# Side-chain substitutions in a minibinder against an AraC effector-binding domain

The target was an AraC effector-binding domain-containing protein from Nocardiaceae.

Target sequence: MDFEIVTLEESLVAGLTVPLAGREVAARDLDLVNFTWDRYLAREKNVPRVAAYIGQNDHAVAVLGYEVSSMDEMDAGDVVTRVPRGRYAKFVVSDKPYDLLRTAWAQVRKAESAGTITRSHAAEIERYTGPTSVEVYVSLD

Starting binder sequence: GKEELLREIREEAKRNGMIAITFEDPEGDVVVYVKDPYSGNAAITIMRKDPEILRESYDRTMEFIRRMRAKR

Here is the predicted structure of the unmutated complex.
């Protein structure tokens, strides 16, 4: 199973926030994450959806929304966060919608446990490229 | 340093009628949240020890304050 090391420029992600209990979405966070996606998707923004996870050492904040090129582009009421430029491992995944994130993050965990990547946990991005496809980027040292 | 930049953010937010909340973890990383009550928008970023990341996070936070003020 392949991943690609890429260099990303800085990006801005705007949307709704979810505070997480740990560094990653866990089972205990799913109700709030799903509820927040439901709120976001009800707005029917016709742009690809993006989740940004901006981590501290032992917890993260998720921003569920969309990319913007400037802070002037965000809808009223949204929160903007900065995803830093740097090196990321990119995982491209297709699966049924119910399985999509689980499959994607399983590949990330497999690469990490195998020692082929060392994550910094500074940021993660999920870019949904279709109803059955996602690109997951995890920041590296 | 970091403490000076955090103080500048808090002062600029206050000067512009915005709410700034900072939360520091044990490793010294700081979550910075700035809310503009007029637009309802907020910015959240993490200021880290790395000098380039620290400066970029500061710059984007100050840009947020400037841009939200300009919309008024």
């Amino acid at each position: 199973m392949d991943f690609e090391i890429v260099t990303l420029e800085e990006s801005l992600v705007a949307g709704l926030t979810v505070p997480l209990a740990g560094r990653e979405v866990a089972a205990r966070d799913l109700d709030l994450v799903n509820f927040t996606w439901d709120r976001y998707l009800a707005r029917e923004k016709n742009v690809p959806r993006v989740a940004a996870y901006i981590g501290q050492n032992d917890h993260a904040v998720a921003v569920l929304g969309y990319e913007v090129s400037s802070m002037d582009e965000m809808d009223a009421g949204d929160v903007v966060t900065r995803v830093p430029r740097g090196r990321y491992a990119k995982f491209v995944v297709s699966d049924k919608p119910y399985d999509l994130l689980r499959t994607a993050w399983a590949q990330v965990r497999k690469a990490e446990s195998a020692g082929t990547i060392t994550r910094s946990h500074a940021a993660e991005i999920e870019r949904y490229t279709g109803p059955t496809s996602v690109e997951v980027y995890v920041s590296l040292d | 340093g970091k403490e000076e930049l955090l103080r500048e953010i808090r002062e600029e937010a206050k000067r512009n009628g915005m709410i700034a909340i900072t939360f520091e973890d044990p490793e010294g990383d700081v979550v910075v949240y700035v809310k503009d009550p007029y637009s309802g928008n907020a910015a959240i970023t993490i200021m880290r020890k790395d000098p380039e990341i620290l400066r970029e996070s500061y710059d984007r936070t100050m840009e947020f304050i400037r841009r939200m003020r300009a919309k008024r």

All structures and binding effects described here were predicted by computation, and none was measured.

## 1. N41H

The first design placed N41H in strand 3 of the starting binder, and predicted affinity was far lower. The asparagine had rested against target M74 and A76 while hydrogen bonding to the backbone of target D75 and D78. With histidine, the complex could not be modelled reliably; perhaps the ring could not reproduce the amide's bonding geometry. The starting sequence remained the baseline.

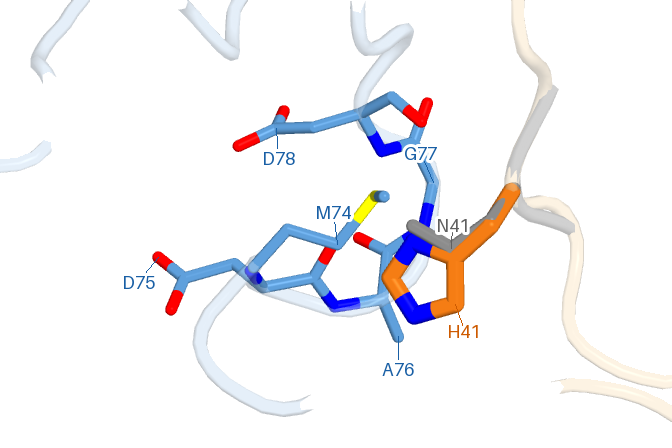
Binder N41H, overlaid on the earlier pose near target M74, D75, A76 and D78, with the old side chain gray, the new one orange and target residues blue. Here and below, any dashes link polar atoms that lie close in one sampled model; some don't hold up in repeat predictions, and the text doesn't count them.

## 2. F64W

F64W, in the binder's helix 2, was predicted to destabilize the complex severely. Phenylalanine had sat against a hydrophobic patch formed by target M71, M74 and V80. Tryptophan yielded no dependable binding arrangement, suggesting that its larger ring did not fit there.

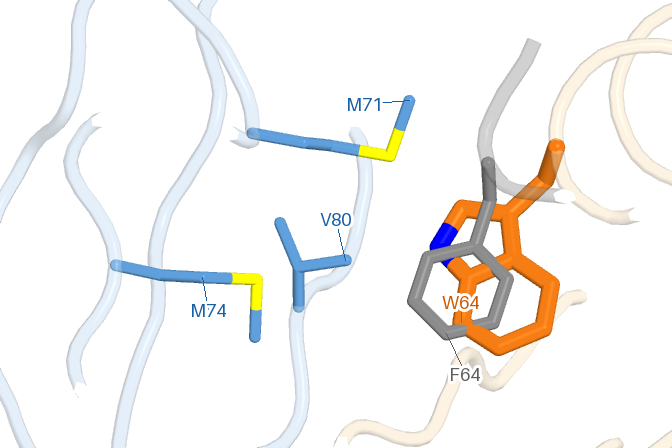
Binder F64W beside target M71, M74 and V80.

## 3. A42F

With A42F in binder strand 3, the modelled interface deteriorated sharply. The alanine's backbone had hydrogen bonded to the backbones of target D78 and V80, as neighboring strands do in a sheet. The new design's placement was uncertain. Strand pairing holds two chains close together, so a bulky ring may have obstructed their approach.

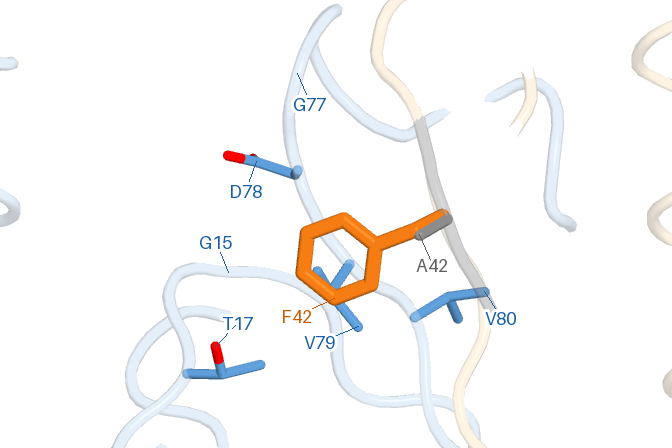
Binder A42F, superimposed on the earlier pose near target G15, T17, D78, V79 and V80.

## 4. R67P

The substitution R67P in binder helix 2 was predicted to diminish binding greatly. Arginine had lain against target D72 and formed a salt bridge with it, whereas proline gave no convincing complex. Proline lacks both the positive charge and the backbone NH used in helical hydrogen bonding, and either loss could have contributed.

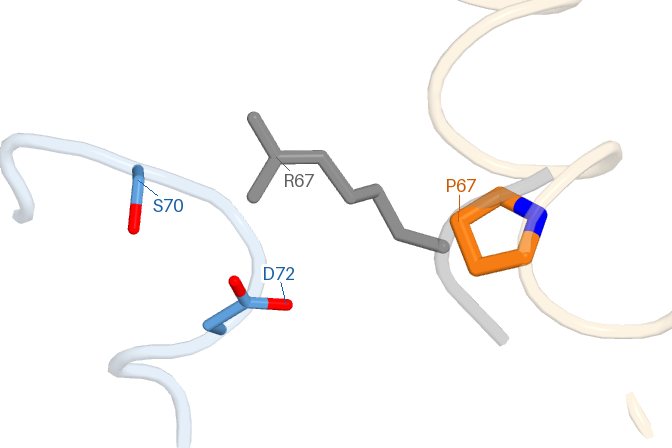
Binder R67P, laid onto the earlier pose beside target S70 and D72.

## 5. A42W

A42W put tryptophan into binder strand 3, and predicted affinity fell far below the baseline's. Alanine had paired with the backbone of target D78 and V80, but this design could not be positioned with confidence. Together with A42F, it suggested that the paired strands left little room for a large side chain.

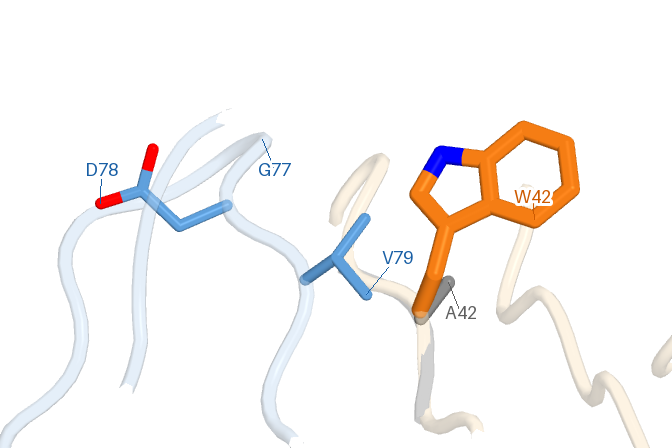
Binder A42W, overlaid on the earlier pose with target G77, D78 and V79.

## 6. F64Y

Adding a hydroxyl through F64Y, in binder helix 2, was predicted to destabilize the complex. Tyrosine kept the contact with target M71 but lost those with M74 and V80. New hydrogen bonds appeared elsewhere, including one between binder G40 and target G77, while binder S57 lost its bond to target R82. The penalty was milder than with tryptophan, but both results suggested that this nonpolar patch suited a plain phenyl ring over a larger, more polar one.

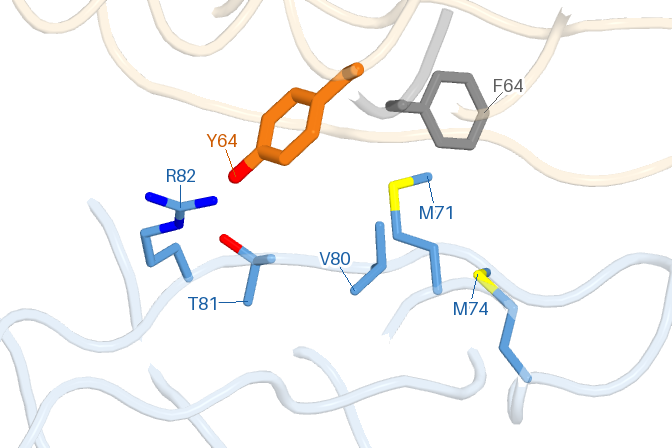
Binder F64Y among target M71, M74, V80, T81 and R82.

## 7. V31L

V31L, in binder strand 2, was predicted to boost binding. Valine had packed against target Q56, which leucine only grazed. Elsewhere, binder D25 gained contact with target N57, and binder E56 no longer sat near the like-charged target E10, although binder I46 lost contact with target G55. The leucine's own contacts did not explain the gain, which may have come from small shifts across the interface. This design became the baseline.

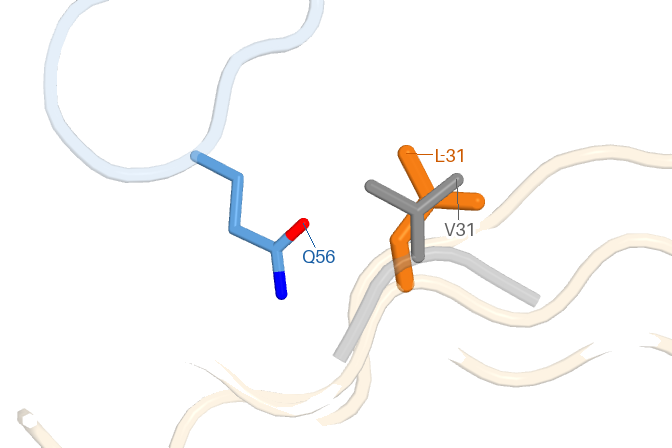
Binder V31L next to target Q56.

## 8. G1M

Predicted affinity was essentially unchanged by G1M at the binder's N terminus. Neither glycine nor methionine made a persistent contact with the target, so the added side chain apparently had nothing to engage. The substitution was not carried forward.

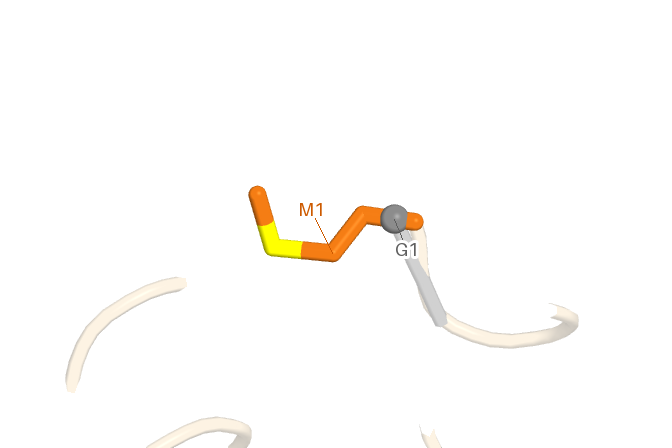
Binder G1M, with no target residue near enough to be drawn.

## 9. F23Y

F23Y, in binder strand 1, left predicted binding about level with the baseline. Both residues hydrogen bonded to target Q56 through their backbone. Tyrosine also packed against that glutamine, and binder I46 regained contact with target G55, but these additions brought no clear benefit. The baseline kept phenylalanine.

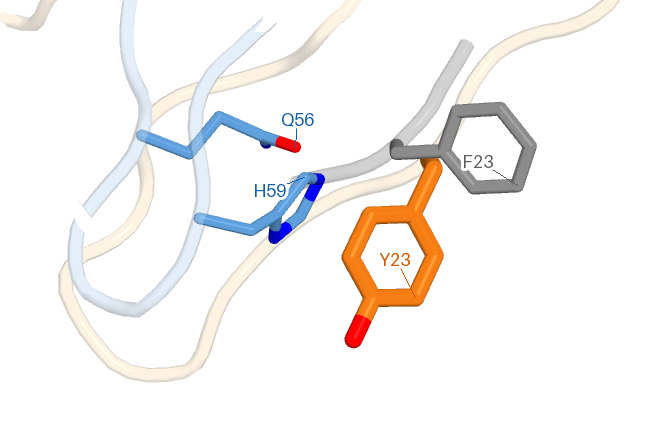
Binder F23Y near target Q56 and H59.

## 10. P26T

The modelled interface deteriorated greatly with P26T, in the loop between binder strands 1 and 2. Proline had only brushed target N57, yet the threonine design had no trustworthy bound position. Such a light contact hardly explained the loss. More plausibly, proline's restricted backbone helped to shape the turn and orient the neighboring strands.

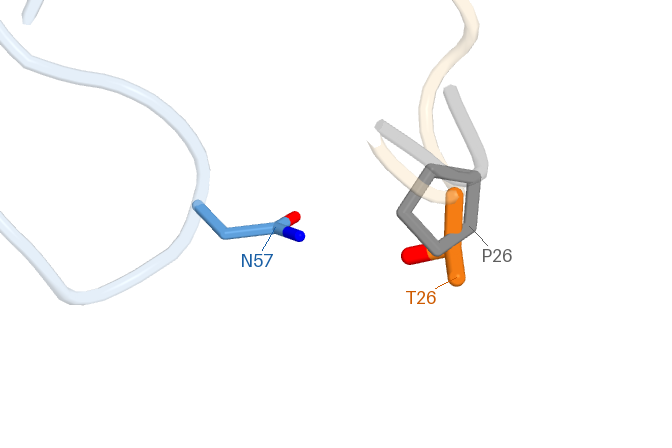
Binder P26T, superimposed on the earlier pose beside target N57.

## 11. F23K

With F23K in binder strand 1, predicted affinity was higher. Lysine kept the backbone hydrogen bond to target Q56 and formed no salt bridge with the target. The new packing lay elsewhere: binder L31 against target Q56, binder I44 against target V61, and binder I46 against target G55. Removing the aromatic ring may have let the binder's sheet settle more closely. F23K joined V31L in the baseline.

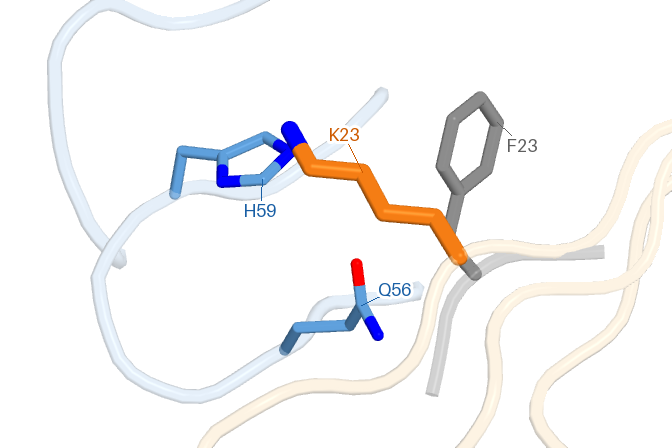
Binder F23K near target Q56 and H59.

## 12. N41W

N41W, in binder strand 3, was predicted to destabilize the complex strongly. Asparagine had fitted beside target M74 and A76 and bonded to the backbone of target D75 and D78; tryptophan produced no reliable model of the complex. As with histidine, a ring seemed a poor replacement for a compact amide against this target loop.

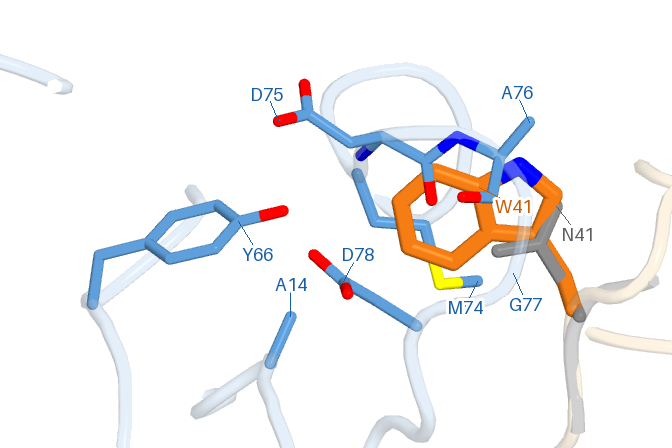
Binder N41W, laid onto the earlier pose near target A14, Y66 and M74 through D78.

## 13. I44L

The conservative substitution I44L in binder strand 3 made little difference to predicted affinity. Isoleucine had touched target I54, V61 and V79, and of these leucine retained only V61. The backbone hydrogen bonds to target V80 and T81 survived, which may explain why the altered shape was tolerated. Isoleucine stayed in the baseline.

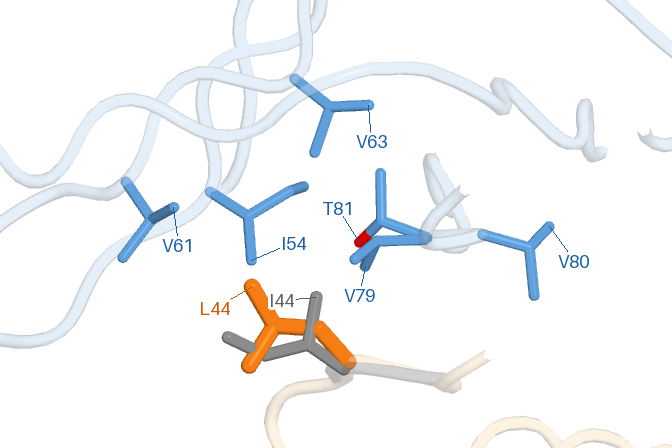
Binder I44L among target I54, V61, V63, V79, V80 and T81.

## 14. E52D

E52D shortened an acidic side chain in binder helix 2, and predicted binding held steady. Glutamate had formed a salt bridge with target R85, while aspartate made no lasting target contact. Binder M68 also lost its packing against target M74. The salt bridge apparently contributed little, as is common when water competes for charged groups. The baseline was unchanged.

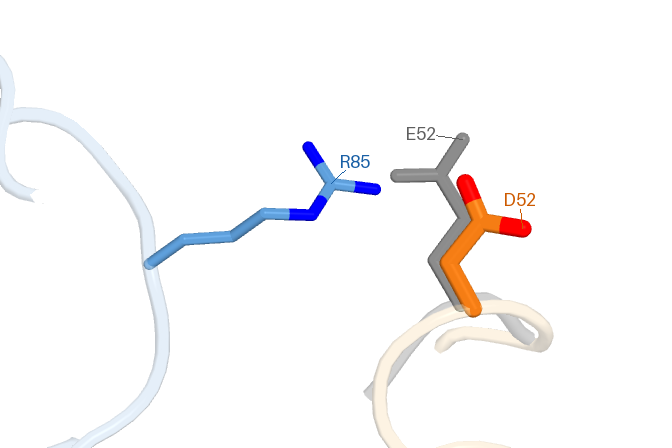
Binder E52D with target R85.

## 15. R60F

The modelled interface improved with R60F in binder helix 2. Arginine had packed against target E10, L12, M71 and R82, forming a salt bridge with E10. Phenylalanine gave up E10, kept the others and added target V80 and T81. Binder A42 also gained contact with target V79, while binder D25 lost its packing with target N57 and binder R48 its hydrogen bond to target A122.

Covering the largely nonpolar surface with a ring was probably worth more than the salt bridge. R60F was carried forward with V31L and F23K.

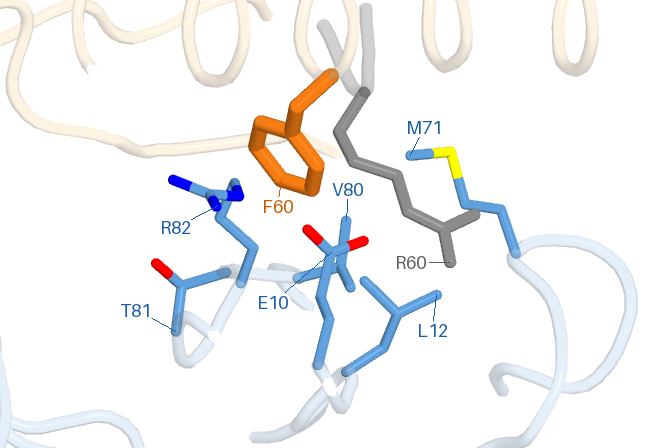
Binder R60F among target E10, L12, M71, V80, T81 and R82.

## 16. S39Y

S39Y, in the binder loop before strand 3, was predicted neither to boost nor to diminish binding. Serine and tyrosine made the same backbone hydrogen bond to target G77, an interaction that needs no particular side chain. The ring added no packing, and binder F64 lost contact with target V80. Serine was retained.

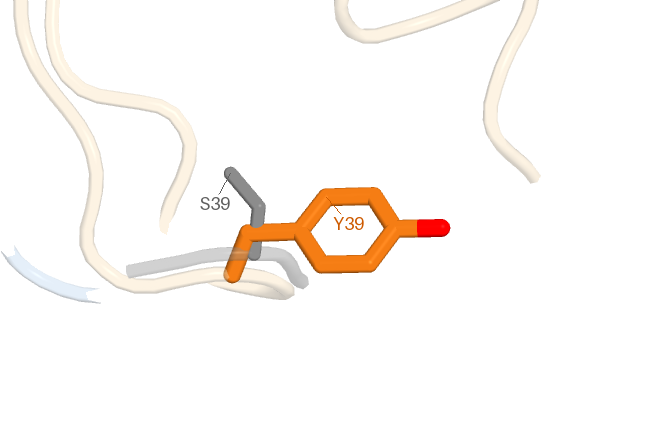
Binder S39Y, with no target residue close enough to appear.

## 17. K23S

After K23S in binder strand 1, predicted affinity stayed about the same. The backbone hydrogen bond to target Q56 persisted. Since serine matched lysine and tyrosine had matched phenylalanine, the earlier gain probably reflected removal of the ring more than addition of a charge. Lysine remained in the baseline.

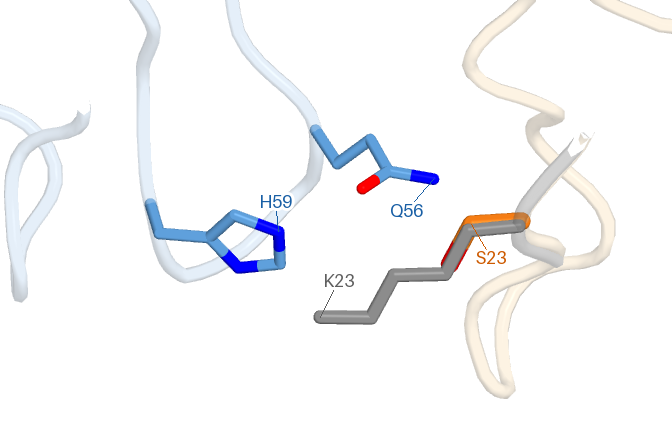
Binder K23S near target Q56 and H59.

## 18. E63F

E63F, in binder helix 2, had no clear effect on the predicted stability of the complex. Phenylalanine lay against target M71, just as glutamate had, while binder R67 lost its packing with target M71 and D72. Unlike the ring at binder position 60, this one reached no additional target residues, which may be why it offered no advantage. It was not kept.

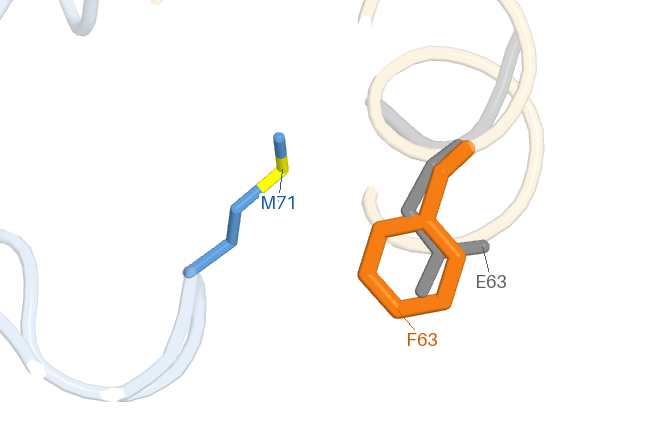
Binder E63F beside target M71.

## 19. F60D

F60D, in binder helix 2, was predicted to diminish binding drastically. Aspartate formed a salt bridge with target R82 but lost the ring's contacts with target L12, M71, V80 and T81. Binder E63 and M68 also lost their packing against target M71 and M74, respectively. As in the comparison with arginine, a charge pair appeared less valuable here than hydrophobic coverage, and phenylalanine was retained.

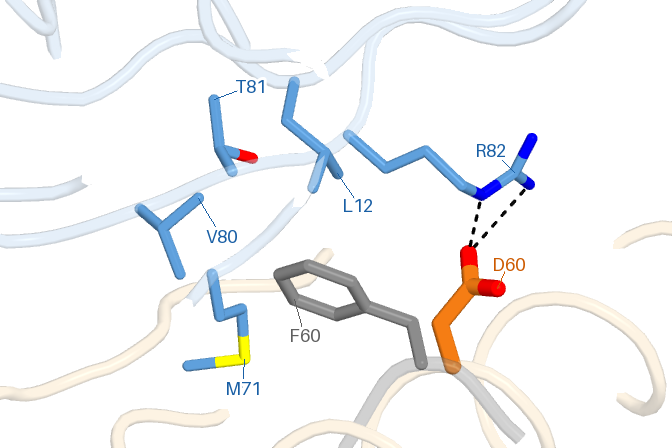
Binder F60D among target L12, M71, V80, T81 and R82.

## The resulting design

The best design combined F23K, V31L and R60F, and its predicted affinity was far higher than that of the starting binder. Its interface was modelled with confidence.

Final binder sequence: GKEELLREIREEAKRNGMIAITKEDPEGDVLVYVKDPYSGNAAITIMRKDPEILRESYDFTMEFIRRMRAKR

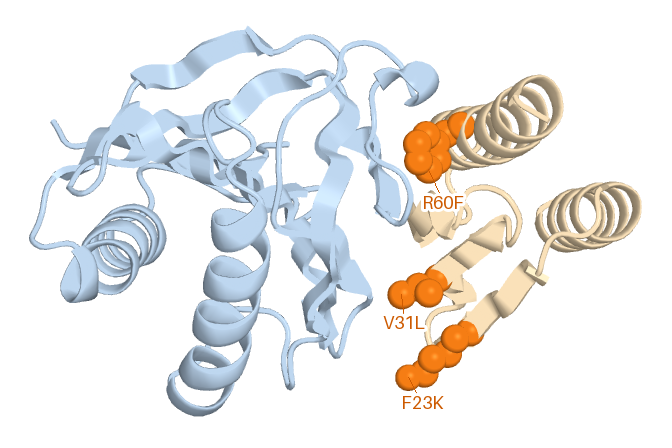
The whole final complex, with the target pale blue, the binder pale orange and the side chains changed by F23K, V31L and R60F shown as orange spheres.

## What this target wants from a binder

The predictions favored a binder whose strand 3 paired with the target backbone around D78 to T81. Binder position 41 did best with asparagine, bonded to the adjoining target loop, and position 42 with a small alanine. At binder position 44, either isoleucine or leucine served against target V61.

Along binder helix 2, the models preferred phenylalanine at both 60 and 64, together covering target L12, M71, M74 and V80. Binder R67 added a salt bridge to target D72, although the proline substitution could not separate the value of that charge from the value of an intact helix. Near target Q56, predicted binding favored leucine over valine at binder position 31 and a nonaromatic residue, lysine or serine, at 23. Binder positions 1, 39, 52 and 63 tolerated the substitutions tried.

The binder changes to avoid, according to the predictions, were rings at 41 or 42, larger or more polar aromatics at 64, a charged residue at 60 (especially aspartate), proline at 67, and threonine in place of the loop proline at 26. Overall, the models favored close backbone pairing flanked by hydrophobic side chains sized to fit the target's surface.